Interviewer: An arginine sits among the leucines of a helix on our target, isoform 3 of thiosulfate:glutathione sulfurtransferase from Eutheria, possibly just one domain of it. The binder is a nanobody, numbered sequentially along its chain.

The target sequence: MAGAPTVSLPELRSLLASGRARLFDVRSREEAAAGTIPGALNIPVSELESALQMEPAAFQALYSAEKPKLEDEHLVFFCQMGKRGLQATQLARSLGYTGYGEVWLLAGR

The starting nanobody: QVQLQESGGGLVQAGGSLRLSCTYSGQTSSVEVVGWFRQAPGKERETVATIWIVLDQTQYADAVKGRFTISRDNAKDTVYLEMNSLKPEDTAVYYCASGSFDEWLGRERNWGQGTQVTVSS

How do they meet?

Designer: Every structure and binding outcome here is a prediction, with no measured affinity behind it. That arginine, target R13, forms a salt bridge with binder D56. The rest of CDR2 lies against target L9, L12 and the T36 to P38 loop. CDR3 reaches target L9, I37, F78, W104, L106 and A107, among others.

Interviewer: What happens with the first step, Q59M+F101E?

Designer: Predicted binding is weaker, so the start remains the working design. Binder Q59 touches target P38, while binder F101 nestles among target L9, I37, W104 and L106. The variant has no reliable pose. Putting a charge in that greasy patch is probably costly, though Q59M may contribute.

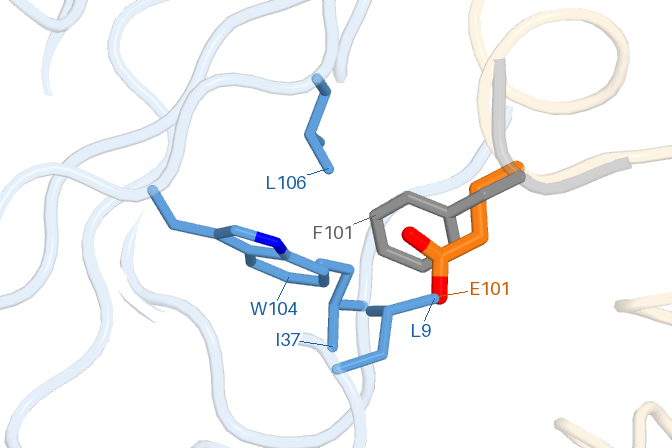
F101E overlaid on the earlier pose near target L9, I37, W104 and L106, with the old side chain gray, the new one orange and target residues blue. Dashes in these pictures mark polar contacts in a single prediction; the text goes by what most predictions agree on, which may be fewer bonds.

Interviewer: And D102E+E108R, both in CDR3?

Designer: The predicted effect is positive, and this becomes the working design. Binder position 102 keeps target A107 and trades L106 for Q80, perhaps through glutamate's longer reach. Position 108, previously without a lasting contact, now grazes target Q80. Neither substitution can take the credit alone.

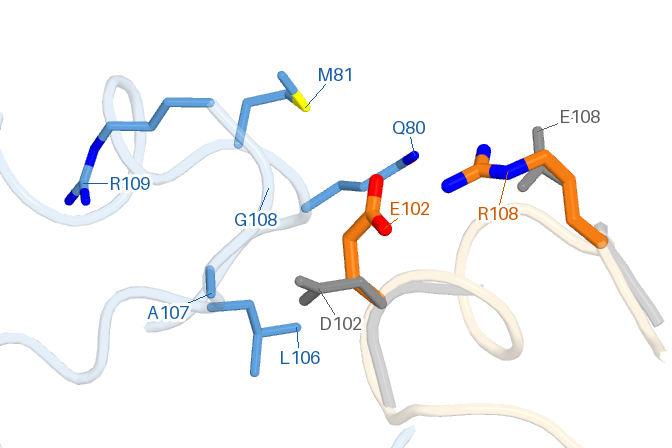
D102E+E108R with target Q80, L106, A107 and R109.

Interviewer: How does W52F+L55P fare in CDR2?

Designer: It is expected to be a much weaker binder, and its placement is uncertain. Binder W52 covers target T36, I37 and P38, and binder L55 meets target L12, R13 and I37. A smaller ring may cover less, and proline may distort the loop.

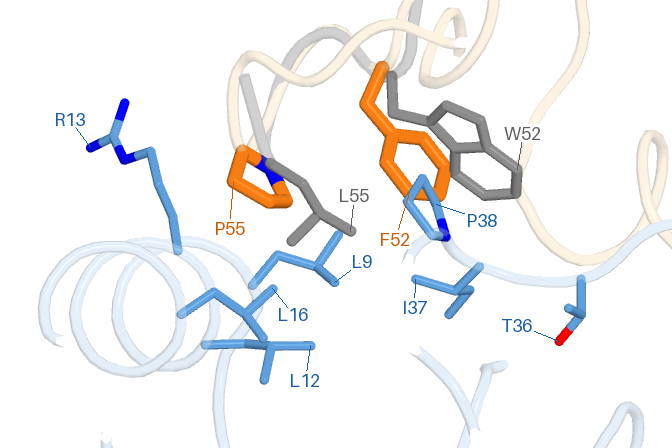
W52F+L55P overlaid on the earlier pose near target L12, R13, I37 and P38.

Interviewer: What about L55Y+R107L?

Designer: This pair is predicted to impair binding. No dependable pose emerges to replace binder L55's contacts, or that of binder R107 with target A34. Tyrosine could be too bulky beside the helix, but losing the arginine could matter as well.

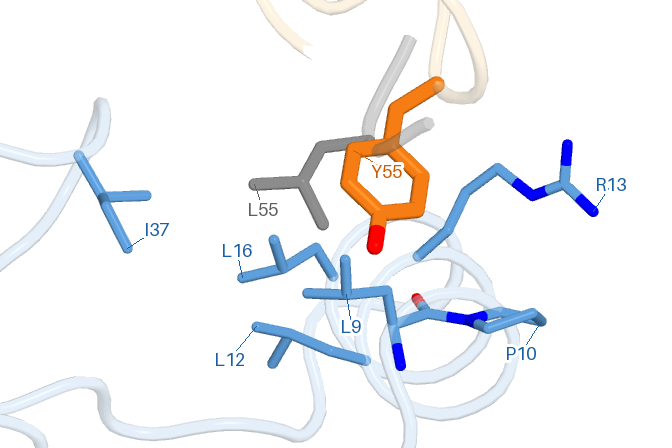
L55Y overlaid on the earlier pose near target L12, R13 and I37.

Interviewer: And G106K by itself?

Designer: Predicted binding is far weaker. Binder G106 only brushes target Q80, and with lysine the complex has no trustworthy arrangement. In this setting, the loop may need glycine's flexibility or small size.

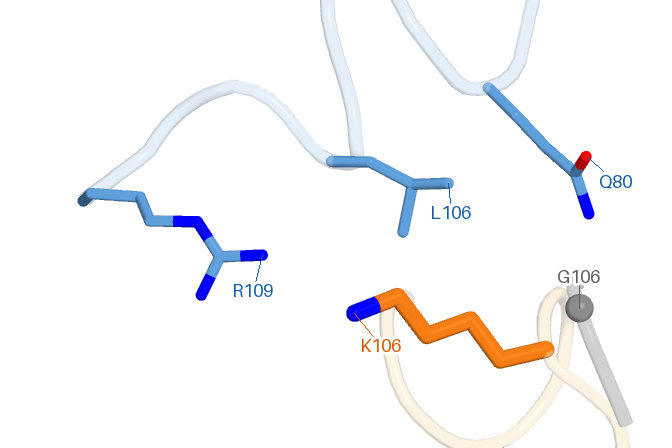
G106K with target Q80, L106 and R109.

Interviewer: What does E32D+G106K do?

Designer: It is predicted to improve binding, and both substitutions carry forward. In CDR1, binder E32 merely skims target L9, whereas D32 forms a salt bridge with target R13. Binder K106 rests against target L106 and hydrogen-bonds to the backbone of A107. The pose shifts too: binder V54 leaves target L9 for L16 and A17, and binder L55 leaves target L12 and R13 for L16.

Only E32D separates this from the previous step, so the shorter acid seems to support a pose that accommodates lysine. E32D without the lysine remains untested.

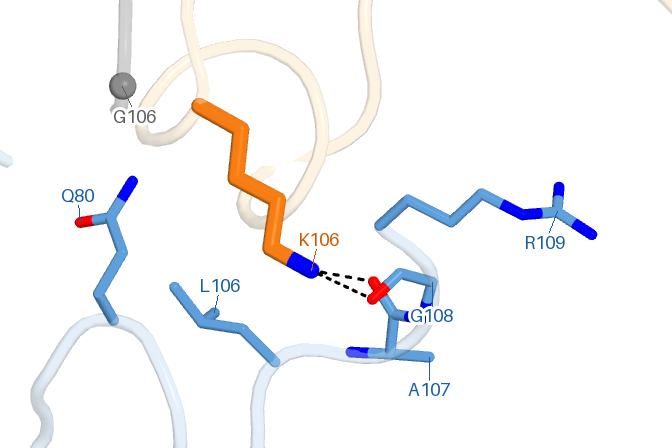
G106K with target Q80, L106, A107 and G108.

Interviewer: Next is D32W.

Designer: The predicted effect is strongly negative, with no convincing pose. Tryptophan cannot make binder D32's salt bridge with target R13, and it adds considerable bulk. Since this is a lone substitution, position 32 evidently matters in the model.

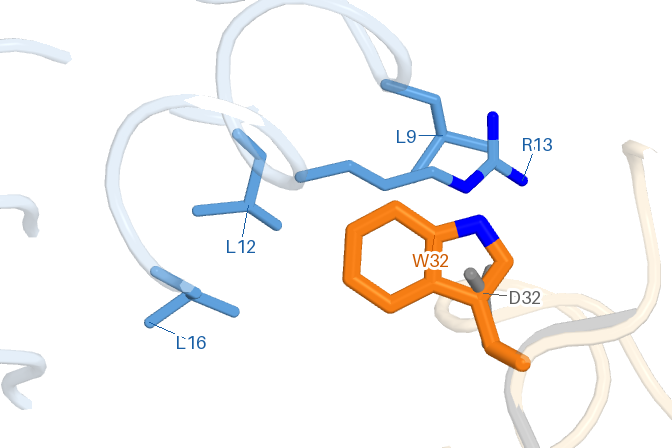
D32W overlaid on the earlier pose near target L9, R13 and L16.

Interviewer: And S100D in CDR3?

Designer: Predicted binding is stronger, giving a new working design. Binder S100 lightly touches target L9 and R13, while D100 settles against L9. Binder R108 loses a hydrogen bond to the backbone of target R109. Extra negative charge near target R13 might help, but no new salt bridge appears, so the contacts explain little.

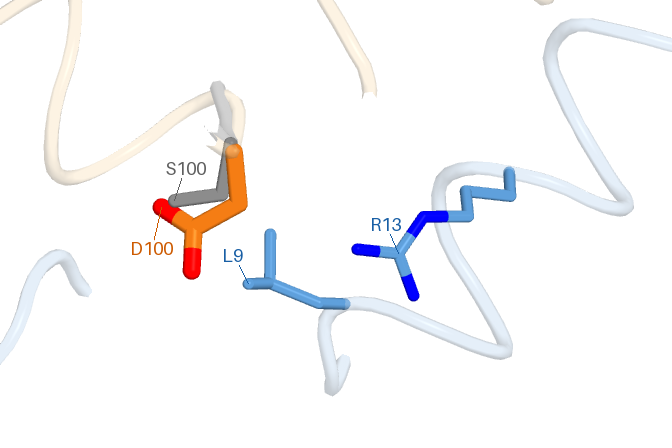
S100D with target L9 and R13.

Interviewer: What comes of L55Q+G99A+R109Y?

Designer: This is expected to be a stronger binder, and all three are kept. Binder position 55 gives up target L16 but stays against P38, where glutamine's amide adds a hydrogen bond to the backbone. Binder positions 99 and 109 make no persistent contact before or after.

Elsewhere, binder W104 comes to lie along target G35, T36 and I37, while binder E102 loses target A107 and binder L105 loses target T36. The gain could come from the new hydrogen bond, a reshaped CDR3, or both.

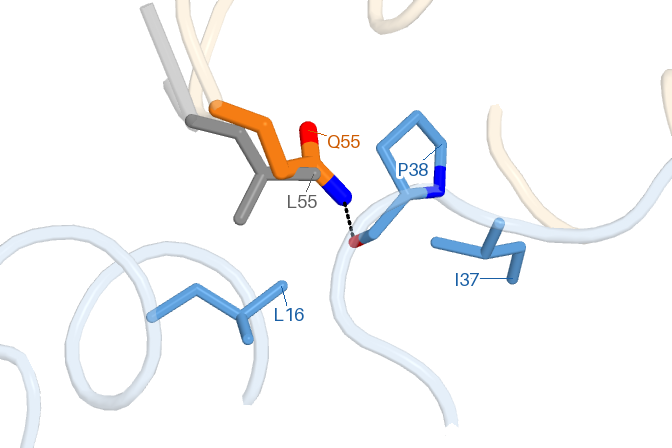
L55Q with target L16, I37 and P38.

Interviewer: How about V54E+L105G?

Designer: It is predicted to impair binding severely, and the pose is unresolved. Binder V54 sits against target R13, L16 and A17, and binder L105 against target R27, F78 and L105. Glutamate brings charge to a partly nonpolar patch and glycine removes a side chain, so both plausibly sacrifice hydrophobic contact.

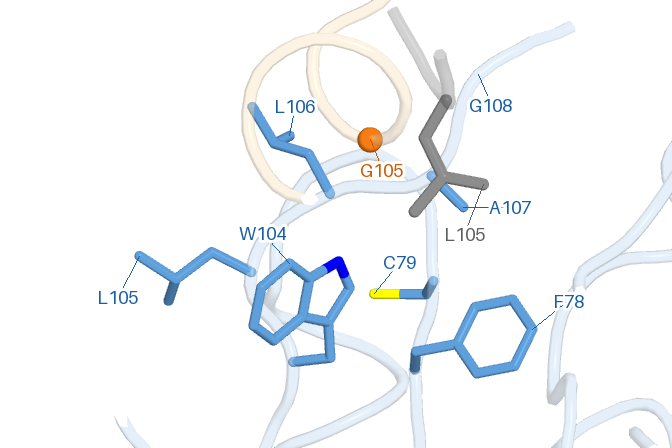
L105G with target F78, C79, L105 and L106.

Interviewer: And D32P+V54P+L105H?

Designer: Predicted binding is much weaker, again without a credible pose. The acid facing target R13 disappears, prolines constrain two loops, and a more polar ring replaces the leucine beside target F78. Any of these could be responsible.

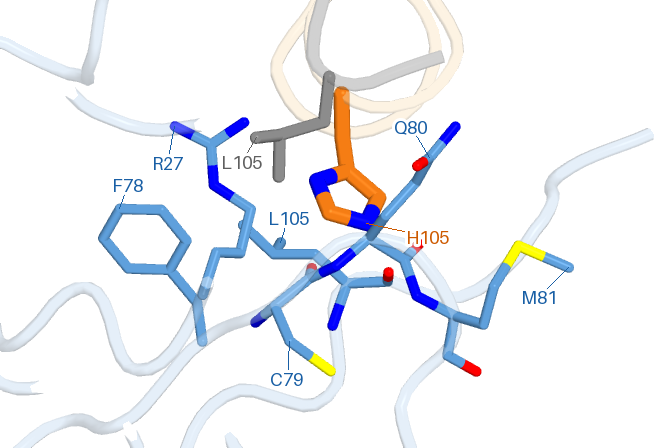
L105H overlaid on the earlier pose near target R27, F78 and L105.

Interviewer: What about D32T+L105M?

Designer: The predicted effect is negative, and large. Binder T32 only grazes target R13, with no salt bridge. Binder M105 keeps target F78 but exchanges R27 and L105 for L106. Binder V31 gains a backbone hydrogen bond to target R13, and binder D100 loses target L9. The missing charge pair is a likely cause, though methionine may share the blame.

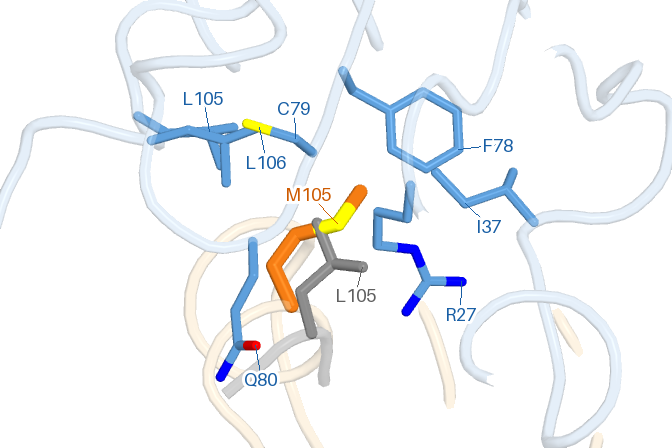
L105M with target R27, F78, L105 and L106.

Interviewer: Then D100F+R108Y?

Designer: It is expected to be a far weaker binder. Binder F100 abandons target L9 and just brushes R13, and binder Y108 loses arginine's faint touch on target R109. Binder D32 also stops nestling against target R13, so the added ring at 100 may disturb that neighbouring contact.

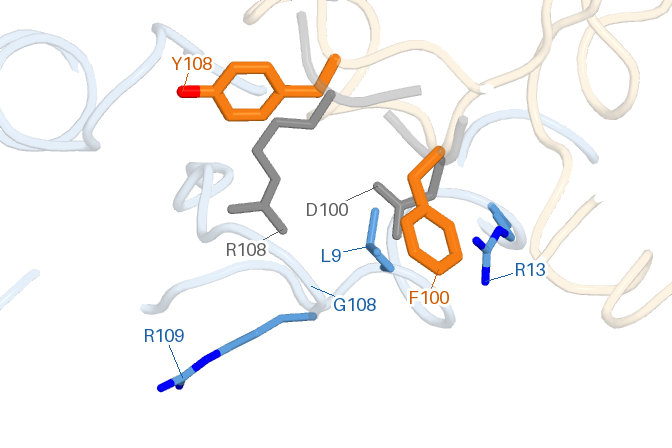
D100F+R108Y with target L9, R13, G108 and R109.

Interviewer: What does S30K+F101Y+E102T bring?

Designer: Predicted binding is about the same, and the working design stays. Binder position 30 skims target R13 either way. Binder Y101 keeps phenylalanine's contacts with target L9, L12, L16 and I37, suggesting room for a hydroxyl. Binder position 102 moves from target L9 and L106 to A107 and G108, and binder L105 loses target R27.

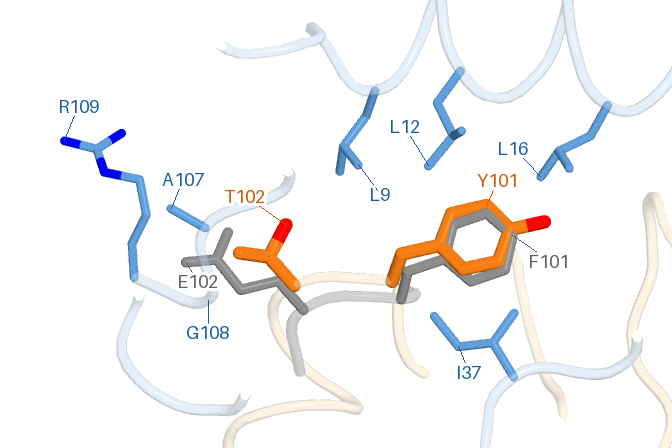
F101Y+E102T with target L9, L12, L16, I37, A107 and G108.

Interviewer: And D100W+L105M?

Designer: The pair is predicted to impair binding greatly, and no pose is dependable. A large ring replaces the small acid against target L9, and a flexible chain replaces the branched leucine against target F78. This echoes the earlier aromatic at 100 and methionine at 105, but none of those is tested alone.

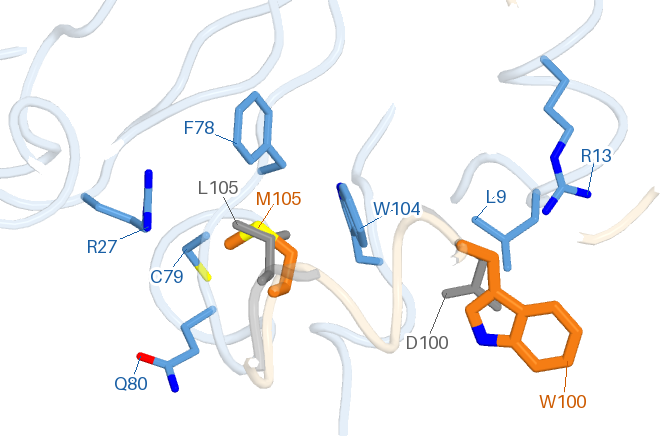
D100W+L105M overlaid on the earlier pose near target L9, R13, R27 and F78.

Interviewer: How does D32H+K106G turn out?

Designer: Predicted binding is far weaker. Binder H32 makes only glancing contact with target R13 and no salt bridge. Binder G106 loses lysine's contacts with target L106 and A107, including the hydrogen bond. Binder S29 gains a backbone hydrogen bond to target R13, apparently too little to compensate.

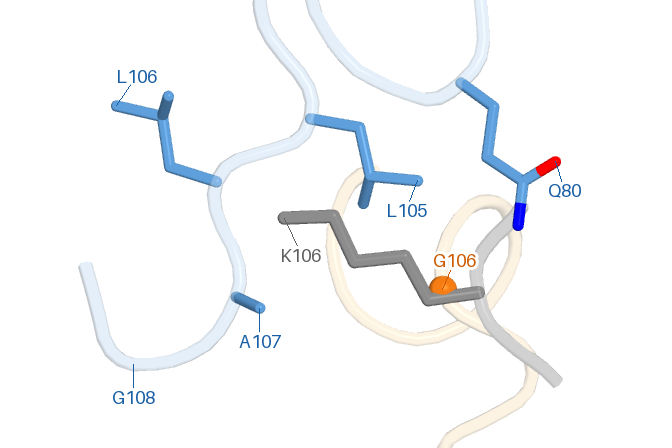
K106G with target Q80, L106 and A107.

Interviewer: And D32L+R108N?

Designer: The predicted effect is sharply negative. Binder L32 still lies against target R13 but cannot pair with its charge, and binder N108 loses the light touch on target R109. Binder F101 trades target L16 for F78, which binder L105 loses. Binder Q55 gains target L16, and binder V31 gains a backbone hydrogen bond to target R13. Filling the space at 32 seems insufficient, although R108N clouds that inference.

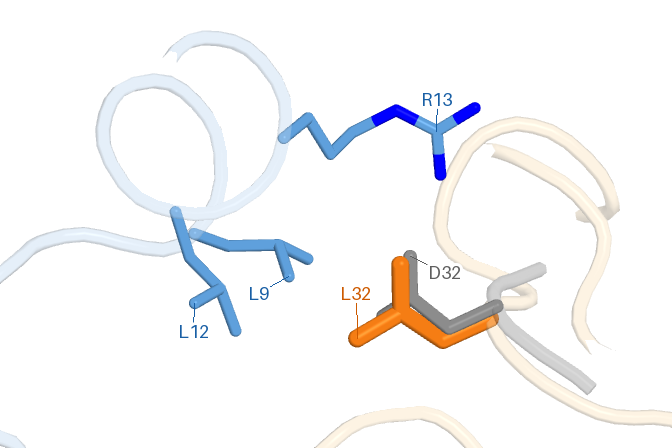
D32L with target L9, L12 and R13.

Interviewer: What about F101L+L105F?

Designer: It is expected to be a much weaker binder. Binder L101 keeps target L9 and L12 but no longer reaches L16 or I37. Binder F105 retains target F78 and L105, swapping R27 for I37. Binder V54 also loses target R13, and binder D100 loses target L9. Both new residues are hydrophobic, so shape probably matters here.

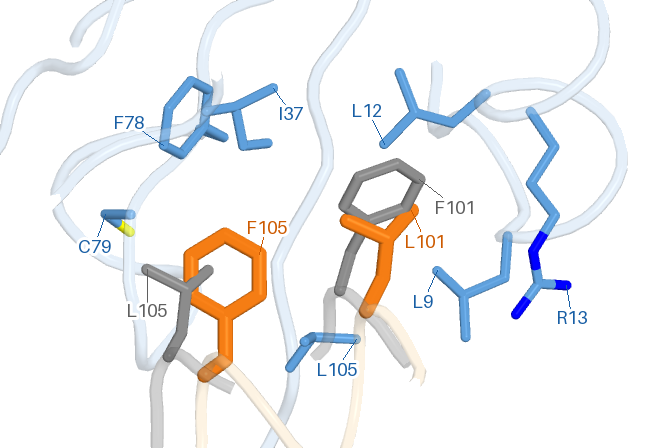
F101L+L105F with target L9, L12, I37, F78 and L105.

Interviewer: And S30W+F101Y?

Designer: Predicted binding is essentially unchanged, so neither substitution is kept. Where serine just grazes target R13, binder W30 spreads over target L9, P10 and R13. Binder Y101 keeps the phenylalanine's contacts and adds target W104, while binder L105 loses target R27. More contact does not necessarily bring a predicted gain.

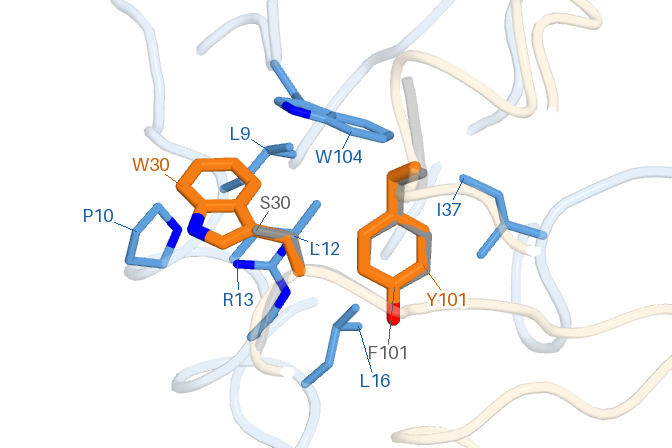
S30W+F101Y with target L9, P10, R13, L16, I37 and W104.

Interviewer: Which design comes out best overall?

Designer: The one carrying E32D+L55Q+G99A+S100D+D102E+G106K+E108R+R109Y. Its predicted binding is far stronger than the start's, and its interface is modelled with confidence.

Its sequence: QVQLQESGGGLVQAGGSLRLSCTYSGQTSSVDVVGWFRQAPGKERETVATIWIVQDQTQYADAVKGRFTISRDNAKDTVYLEMNSLKPEDTAVYYCASADFEEWLKRRYNWGQGTQVTVSS

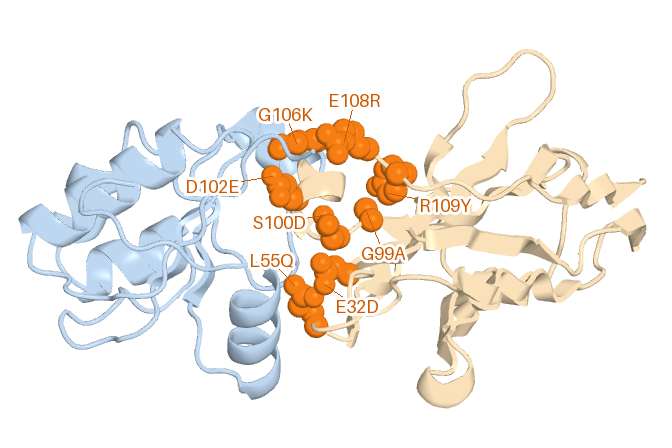
The whole final complex, with the target pale blue, the binder pale orange and side chains that differ from the start as orange spheres.

Interviewer: So what does this target want from a binder?

Designer: The predictions favor aspartate at binder position 32, paired with target R13, and an aromatic ring at 101, phenylalanine or tyrosine, against target L9, L12, L16 and I37. They favor a small acid at 100 and leucine at 105 beside target F78. Lysine at 106 reaches the backbone of target A107, but is favored only alongside D32.

Around that core, the best design covers the target's G35 to P38 loop with binder W52, Q55, Q57 and W104, with Q55 supplying a hydrogen bond, and sets binder V54 against the helix. Binder positions 30 and 102 appear more tolerant.

The predictions argue against losing the acid at 32. More tentatively, since these substitutions come in combinations, they disfavor large rings at 100, charge or a smaller side chain at 101, replacing the leucine at 105, and prolines in the contacting loops.